# Redesigning a minibinder for an archaeal sulfur carrier protein

The target is the molybdopterin synthase sulfur carrier subunit from Archaea.

Target sequence: MLVVFRAYGPVRDAVGAKTVERELPPDATLEDLLAELLAEHPDLADLLYADGDLGDAVSLTVDGVSVSRLDGLETTLSPGDEVRAAPPIHGG

Starting binder: LSIEDRIKLERAKIMIDILKSGIKQLLKLKKKTKNTKDADPIEDAIDIYRIWIEDLLDIQDKIKAQ

The predicted pose of the binder on its target:
Amino acid sequence: MLVVFRAYGPVRDAVGAKTVERELPPDATLEDLLAELLAEHPDLADLLYADGDLGDAVSLTVDGVSVSRLDGLETTLSPGDEVRAAPPIHGG
Amino acid sequence: LSIEDRIKLERAKIMIDILKSGIKQLLKLKKKTKNTKDADPIEDAIDIYRIWIEDLLDIQDKIKAQ
Repeated sequence: MLVVFRAYGPVRDAVGAKTVERELPPDATLEDLLAELLAEHPDLADLLYADGDLGDAVSLTVDGVSVSRLDGLETTLSPGDEVRAAPPIHGG
Repeated sequence: LSIEDRIKLERAKIMIDILKSGIKQLLKLKKKTKNTKDADPIEDAIDIYRIWIEDLLDIQDKIKAQ
């Protein structure tokens, strides 16, 4: 299935593009997508993860819904899903 | 809810309203923009504002759930 990753701010700098398309197996999760992106762009690791789980340096949505209201890394993706990664509103 | 929590909820509501108003203005500007190069930063801003609204809703939900 084809999914779309869209990057903003520091995530775009790490990926080198706004939009990255990936072909994933059926029933692939958000974690599976991020693992493929990390394999190509190791700089993403510190942006996305803290202590082996999603950190708070990046806000992630799947089709406009925050992954914290979904199943986090275990969120199952569907064909044509748009995953967005942006700096969080937390700025103090 | 503590007084501090009520202030956090109201601050988040105000920020959501500001971001929603900003999206409306950005959509109007996008309609006036004819080429993709000039529209792209406007689309980025709209996308980021929508993600920030989601962050603020998550903050409110966590406060209400405690």

Every structure and outcome here comes from a computer prediction, with nothing measured in the lab.

1. The first design changes the binder's second helix: I to M at position 48, E to I at position 54 and D to Y at position 55. In the starting binder, I48 rests on target Y8, E54 forms a salt bridge with target R69, and D55 hydrogen-bonds to target S59 and the I89 backbone. Introduced together, these mutations are a major setback for predicted binding. No reliable bound structure emerges, so lost polar contacts are only a possible cause. The starting binder remains the parent, meaning the best design so far and the one that receives new mutations.

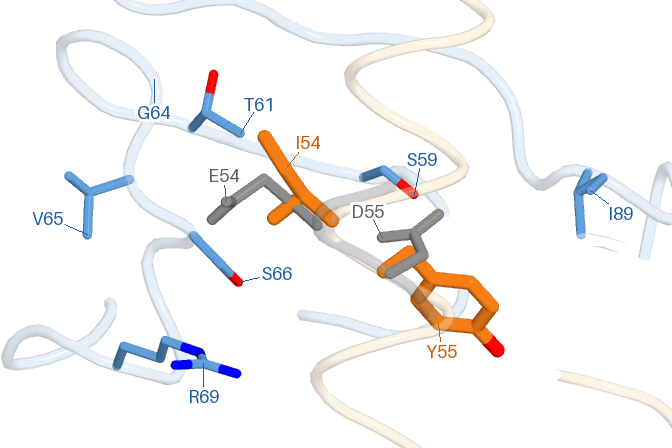
E to I at position 54 and D to Y at position 55 near target S59, R69 and I89, with old side chains gray, new ones orange and target residues blue. Dashes in these pictures mark polar contacts in a single prediction; a bond that most other predictions lack is treated as absent in the text.

2. This design has D to E at position 47, I to M at position 51 and E to D at position 54. The parent's D47 hydrogen-bonds to target Y8, I51 sits against target T61, R84 and A86, and E54 reaches target S66 and R69. With these changes, predicted binding gets much worse, and the binder cannot be placed with confidence. Each swap keeps its chemical class, which suggests that length or shape matters at one or more of these sites.

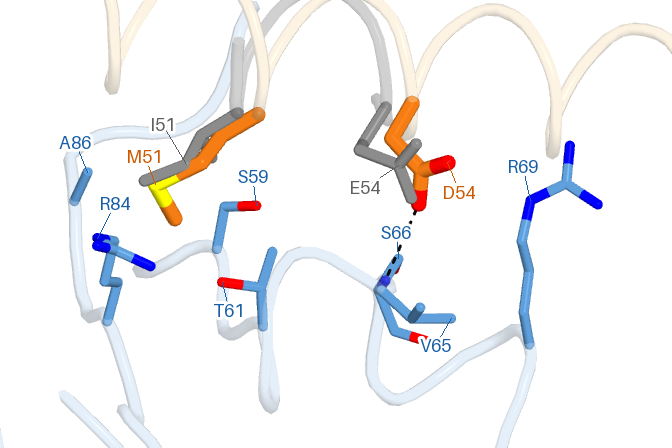
I to M at position 51 and E to D at position 54, near target T61, R69, R84 and A86.

3. I to T at position 14 alters a first-helix residue with no stable target contact. The prediction is that it is likely a wash. Threonine makes no lasting contact either, and the parent stays.

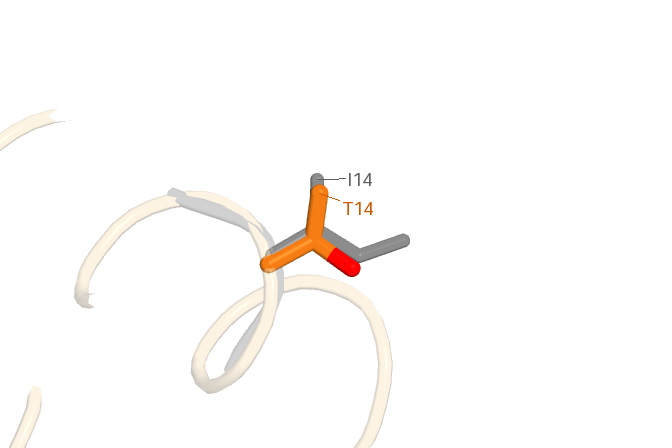
I to T at position 14, with no target residue close enough to show.

4. D to Q at position 61 replaces a second-helix aspartate that only grazes target R69. For this binder, the modelled association is favored over the parent. Q61 lies against R69, although binder I59 loses its contact with target H90. A longer, neutral side chain may fit better beside an arginine already paired with the binder's E54 and D58. This becomes the parent.

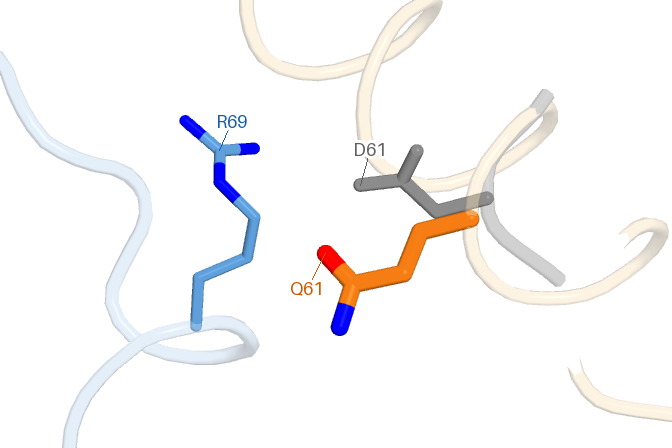
D to Q at position 61, beside target R69.

5. Here we examine E to Q at position 54, D to S at position 58 and Q to D at position 61. All three old residues touch target R69, the two acids through salt bridges. Predicted binding is essentially unaffected, so the parent stays. Q54 keeps the hydrogen bond to the target's S66 backbone, S58 bonds to target S68, and D61 now pairs with R69. The relocated salt bridge may offset the lost ones.

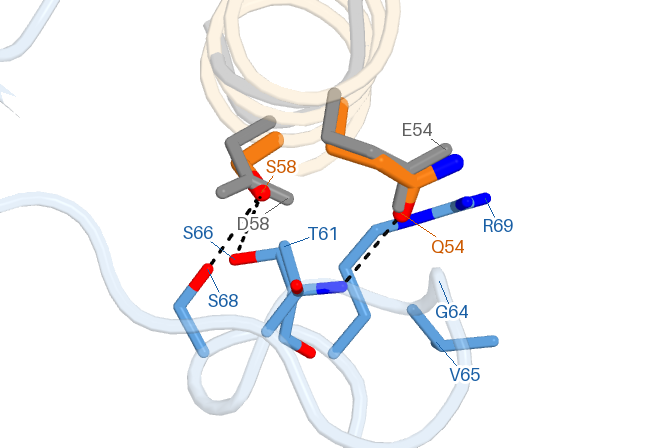
E to Q at position 54 and D to S at position 58, near target S66, S68 and R69.

6. Now take D to S at position 58 alone, where the aspartate hydrogen-bonds to target S66 and pairs with target R69. The predicted call: worse. S58 bonds to target S68 and touches R69, while binder D55 loses its hold on target I89. The other mutations in design 5 apparently made up for this serine's cost.

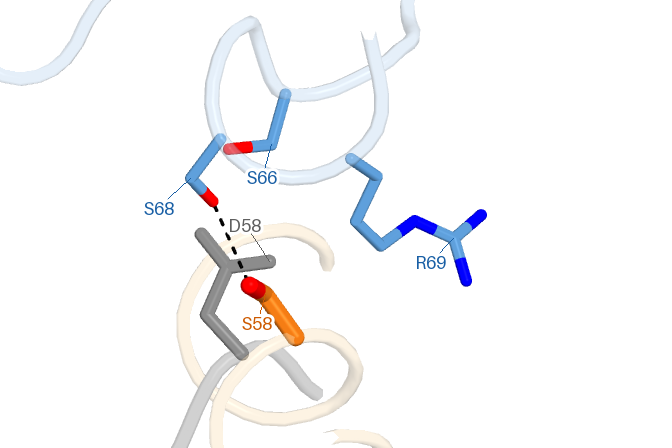
D to S at position 58, near target S66, S68 and R69.

7. D to N at position 55 changes a residue that hydrogen-bonds to target S59 and the I89 backbone. Introduced into this binder, it is a large setback for predicted binding. N55 bonds to target S59 and S66 but leaves I89, and the binder's E54 and D58 lose their bonds to S66. Asparagine trades a hydrogen-bond acceptor for a donor and drops the charge, which plausibly upsets this polar network.

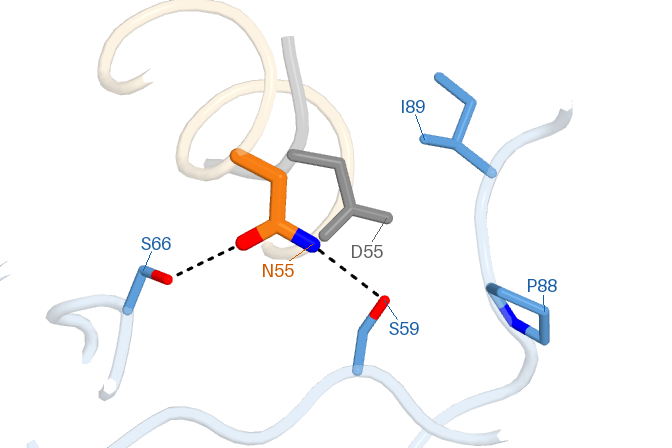
D to N at position 55, near target S59, S66, P88 and I89.

8. D to K at position 17 reverses a charge on the first helix, at a site with no regular target contact. When it comes to predicted binding, things stay where they were. The lysine finds no partner on the target and is not kept.

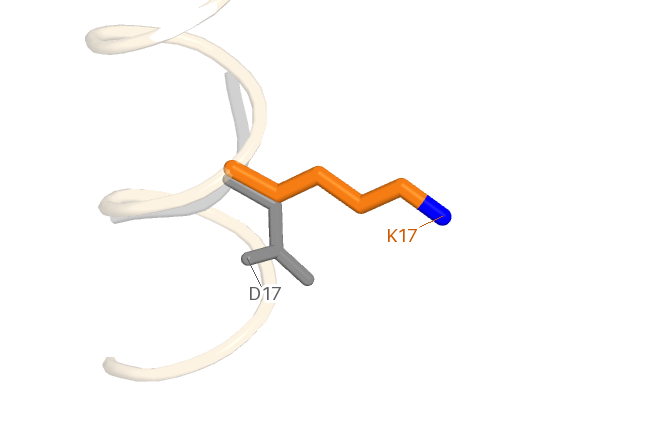
D to K at position 17, with no target residue in range.

9. This design combines M to V at position 15, D to F at position 47 and I to W at position 51. The parent's M15 brushes target I89, D47 bonds to target Y8, and I51 nestles against target T61, R84 and A86. By prediction, the set is likely a severe setback. There is no trustworthy complex to inspect, though the aromatic rings may be too bulky for this stretch of the target's strands.

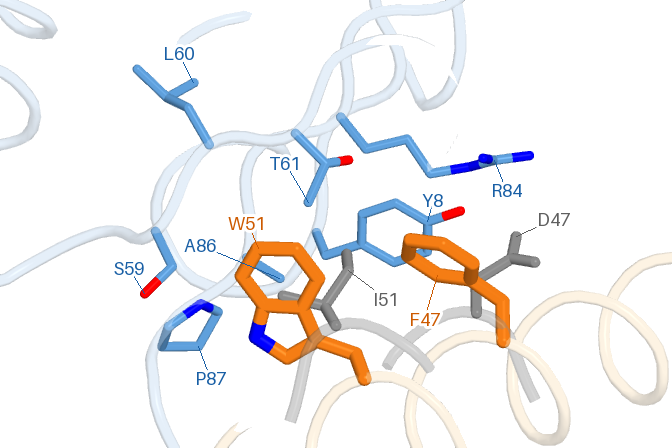
I to W at position 51 and D to F at position 47, near target Y8, T61, R84 and A86.

10. Next come E to Q at position 54, D to V at position 58 and K to R at position 64. Both old acids bond to target S66 and R69, while K64 has no stable target contact. For the binder carrying all three, predicted association is favored over the parent. Q54 keeps the S66 backbone bond and hydrogen-bonds to R69, and V58 leans on target S68 and R69. Binder R64 stays out of the interface, and Q61 eases away from R69. Close packing may replace charge pairing here, though no single mutation can take the credit. All three are carried forward.

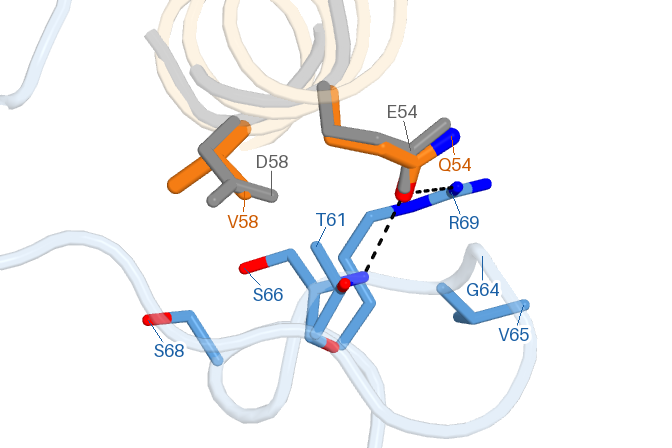
E to Q at position 54 and D to V at position 58, near target S66, S68 and R69.

11. Here we examine D to E at position 44, Q to L at position 54 and L to N at position 56. The parent's D44 pairs with target R12 and K18, Q54 bonds to target S66 and R69, and L56 touches target I89. Predicted binding is sharply diminished, with no dependable placement of the binder. Leucine cannot make glutamine's side-chain hydrogen bonds, and a longer acid at 44 may misplace its charge, so either could contribute.

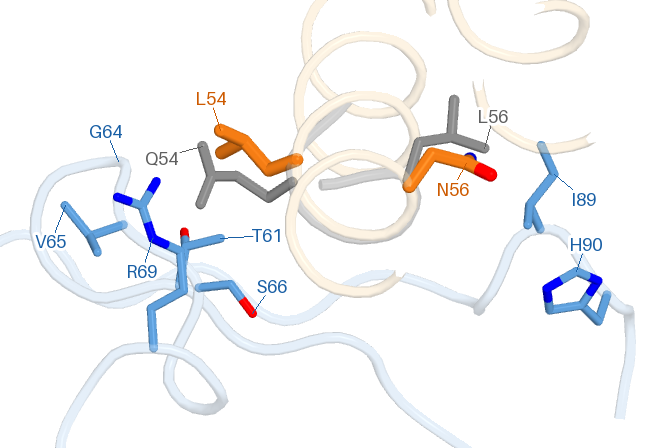
Q to L at position 54 and L to N at position 56, near target S66, R69 and I89.

12. I to Y at position 51 changes only the residue seated against target T61, R84 and A86. The computed call: far worse. No convincing complex forms, and this time one mutation is responsible. The site probably needs a compact hydrophobic side chain and cannot accommodate tyrosine's ring and hydroxyl.

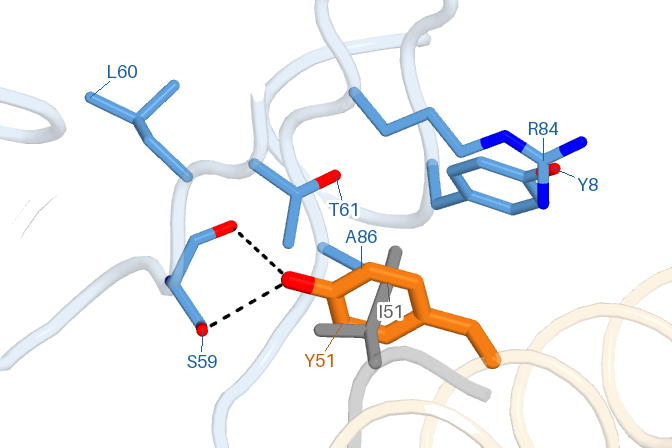
I to Y at position 51, near target T61, R84 and A86.

13. This design makes D to Y at position 47, I to L at position 51 and D to Y at position 55. In the parent, D47 engages target Y8 and R84, I51 covers target T61, R84 and A86, and D55 bonds to target S59 and I89. Introduced together, they are a major setback for modelled binding. The bound arrangement is uncertain. Replacing two small acids with rings is a plausible cause, and the leucine cannot be judged separately.

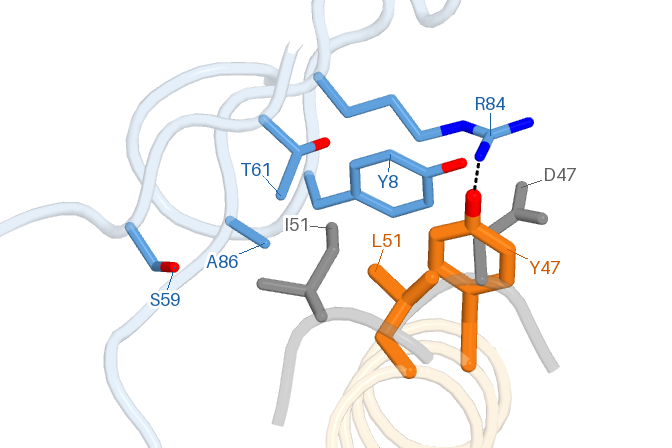
D to Y at position 47 and I to L at position 51, near target Y8, T61, R84 and A86.

14. Now consider R to A at position 11, L to N at position 56 and Q to D at position 61. R11 has no lasting target contact, L56 rests on target I89, and Q61 skims target R69. Predicted binding stays about where it was, and the parent is retained. N56 only brushes I89, while D61 gains a salt bridge to R69 and binder Q54 loses its bond to that arginine. Tolerance of N56 here suggests it was not the main problem in design 11.

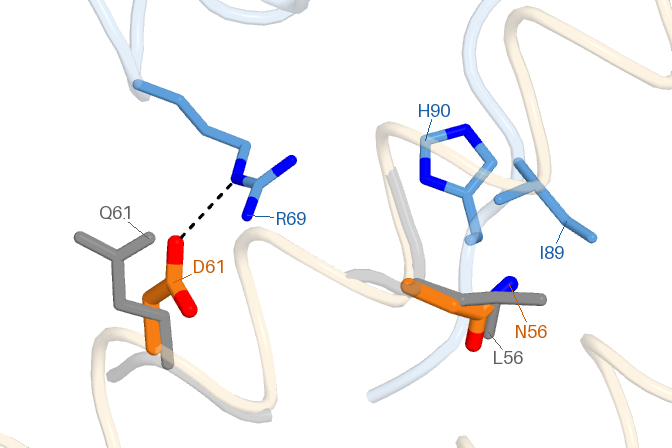
L to N at position 56 and Q to D at position 61, near target R69, I89 and H90.

15. K to E at position 20 flips the charge of a first-helix residue with no consistent target contact. Computationally, it is likely a wash. The glutamate also stays out of the interface and is not carried forward.

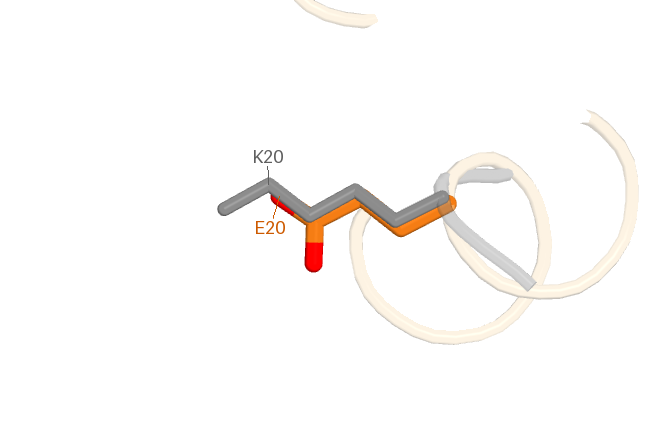
K to E at position 20, with no target residue near enough to draw.

16. This design has I to M at position 48, W to V at position 52 and Q to N at position 54. The parent's I48 touches target Y8, W52 bonds to the target's P87 backbone and lies along P88 and I89, and Q54 bonds to target S66 and R69. Predicted association is strongly disfavored relative to the parent, and the new contacts cannot be read reliably. Valine lacks tryptophan's broad ring and its NH donor, and asparagine may fall short of glutamine's partners.

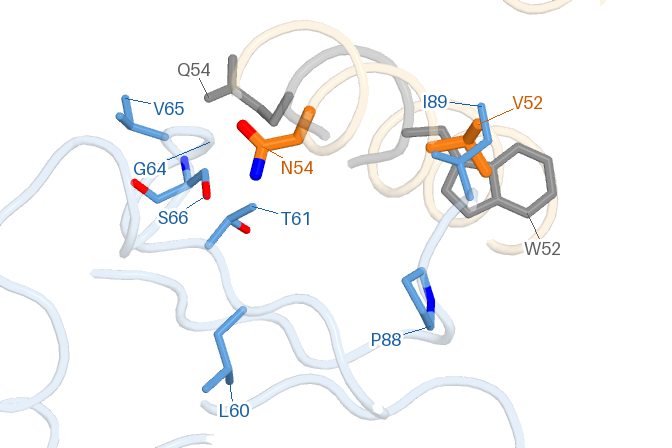
Q to N at position 54 and W to V at position 52, overlaid on the parent's pose near target S66, P88 and I89.

17. Here we examine K to P at position 34, D to N at position 55 and Q to D at position 61. K34 is a loop residue outside the interface, D55 bonds to target S59 and I89, and Q61 grazes target R69. Predicted binding is diminished. N55 keeps those hydrogen bonds, and D61 pairs with R69 as binder Q54 lets go of it, so the contacts do not readily explain the drop. Design 7 makes the lost charge at 55 a reasonable suspect.

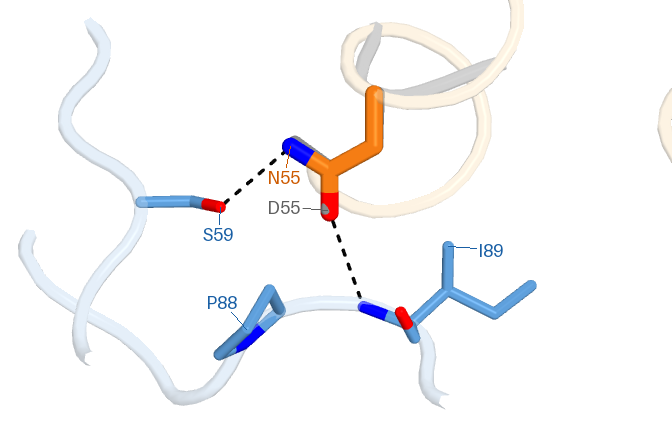
D to N at position 55, near target S59, P88 and I89.

18. Next are E to N at position 43, D to S at position 44 and I to V at position 59. E43 just reaches target K18, D44 touches target Y8 and pairs with R12 and K18, and I59 has no steady partner. The predicted call: far worse. Without a credible complex the cause is uncertain, but losing D44's salt bridges is the likeliest explanation.

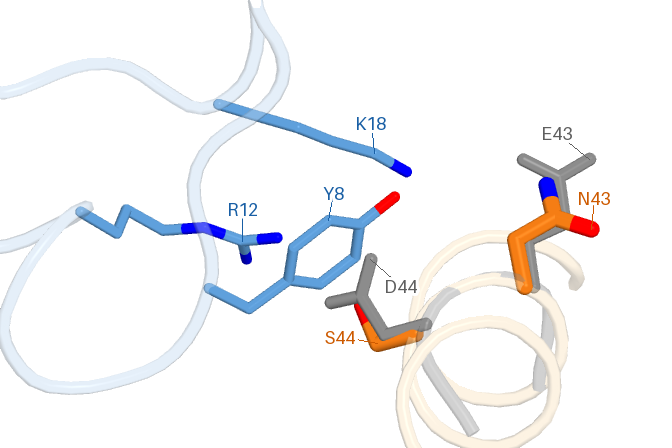
D to S at position 44 and E to N at position 43, overlaid on the parent's pose near target Y8, R12 and K18.

19. This design combines P to D at position 41, E to Q at position 43 and Q to D at position 61. P41 has no stable target contact, while E43 and Q61 lightly touch target K18 and R69, respectively. Introduced into this binder, the set is an improvement for predicted binding and is kept. D41 grazes K18, Q43 has no lasting contact, and D61 forms a salt bridge with R69, which loses its bond to binder Q54. That bridge also appears in designs 5, 14 and 17 without a net gain, so the changes at 41 and 43 may contribute.

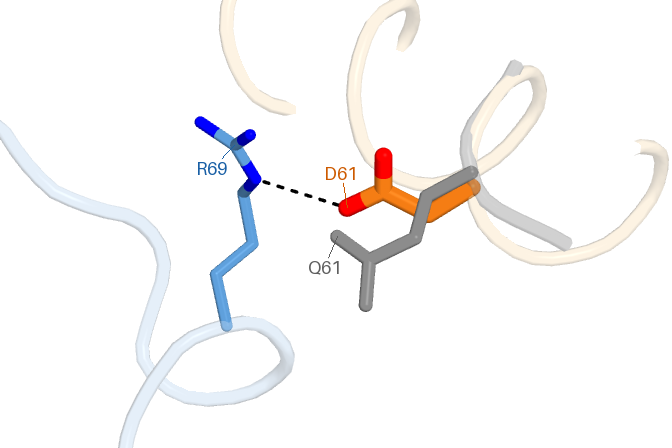
Q to D at position 61, beside target R69.

Design 19 is the best overall, with a confidently modelled interface and far better predicted binding than the start. It differs from the starting binder by D41, Q43, Q54, V58 and R64, while position 61 is back to aspartate.

Final binder: LSIEDRIKLERAKIMIDILKSGIKQLLKLKKKTKNTKDADDIQDAIDIYRIWIQDLLVIQDKIRAQ

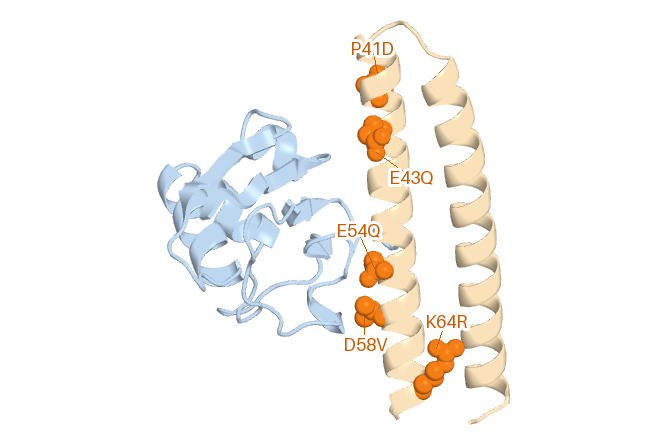
The final complex, with the target pale blue, the binder pale orange and side chains that differ from the start as orange spheres.

The predictions favor a binder whose second helix carries the interface. At one end, they favor short acids at 44 and 47 facing target R12, K18 and R84, and joining binder I48 around target Y8. In the middle, they favor a compact hydrophobic isoleucine at 51 against the target's strands, and an aspartate at 55 for target S59 and the I89 backbone. Binder W52 adds a broad ring and a hydrogen bond along the target's P87 to I89 loop. Single mutations support the preferences at 51 and 55, while the rest are inferred from contacts and combined changes.

Around target R69, the favored residues depend on each other. With acids at binder positions 54 and 58, glutamine does better than aspartate at 61. The best combination instead has a glutamine at 54 reaching the target's S66 backbone, a valine at 58 for packing, and an aspartate at 61 for the salt bridge.

The predictions argue against aromatic bulk at 51, a neutral residue at 55, and serine at 58 on its own. Every design that alters 44, 47, 48 or 52, or makes 54 shorter or hydrophobic, also fares far worse, though always alongside other mutations. Changes at 14, 17 and 20 on the first helix make little predicted difference.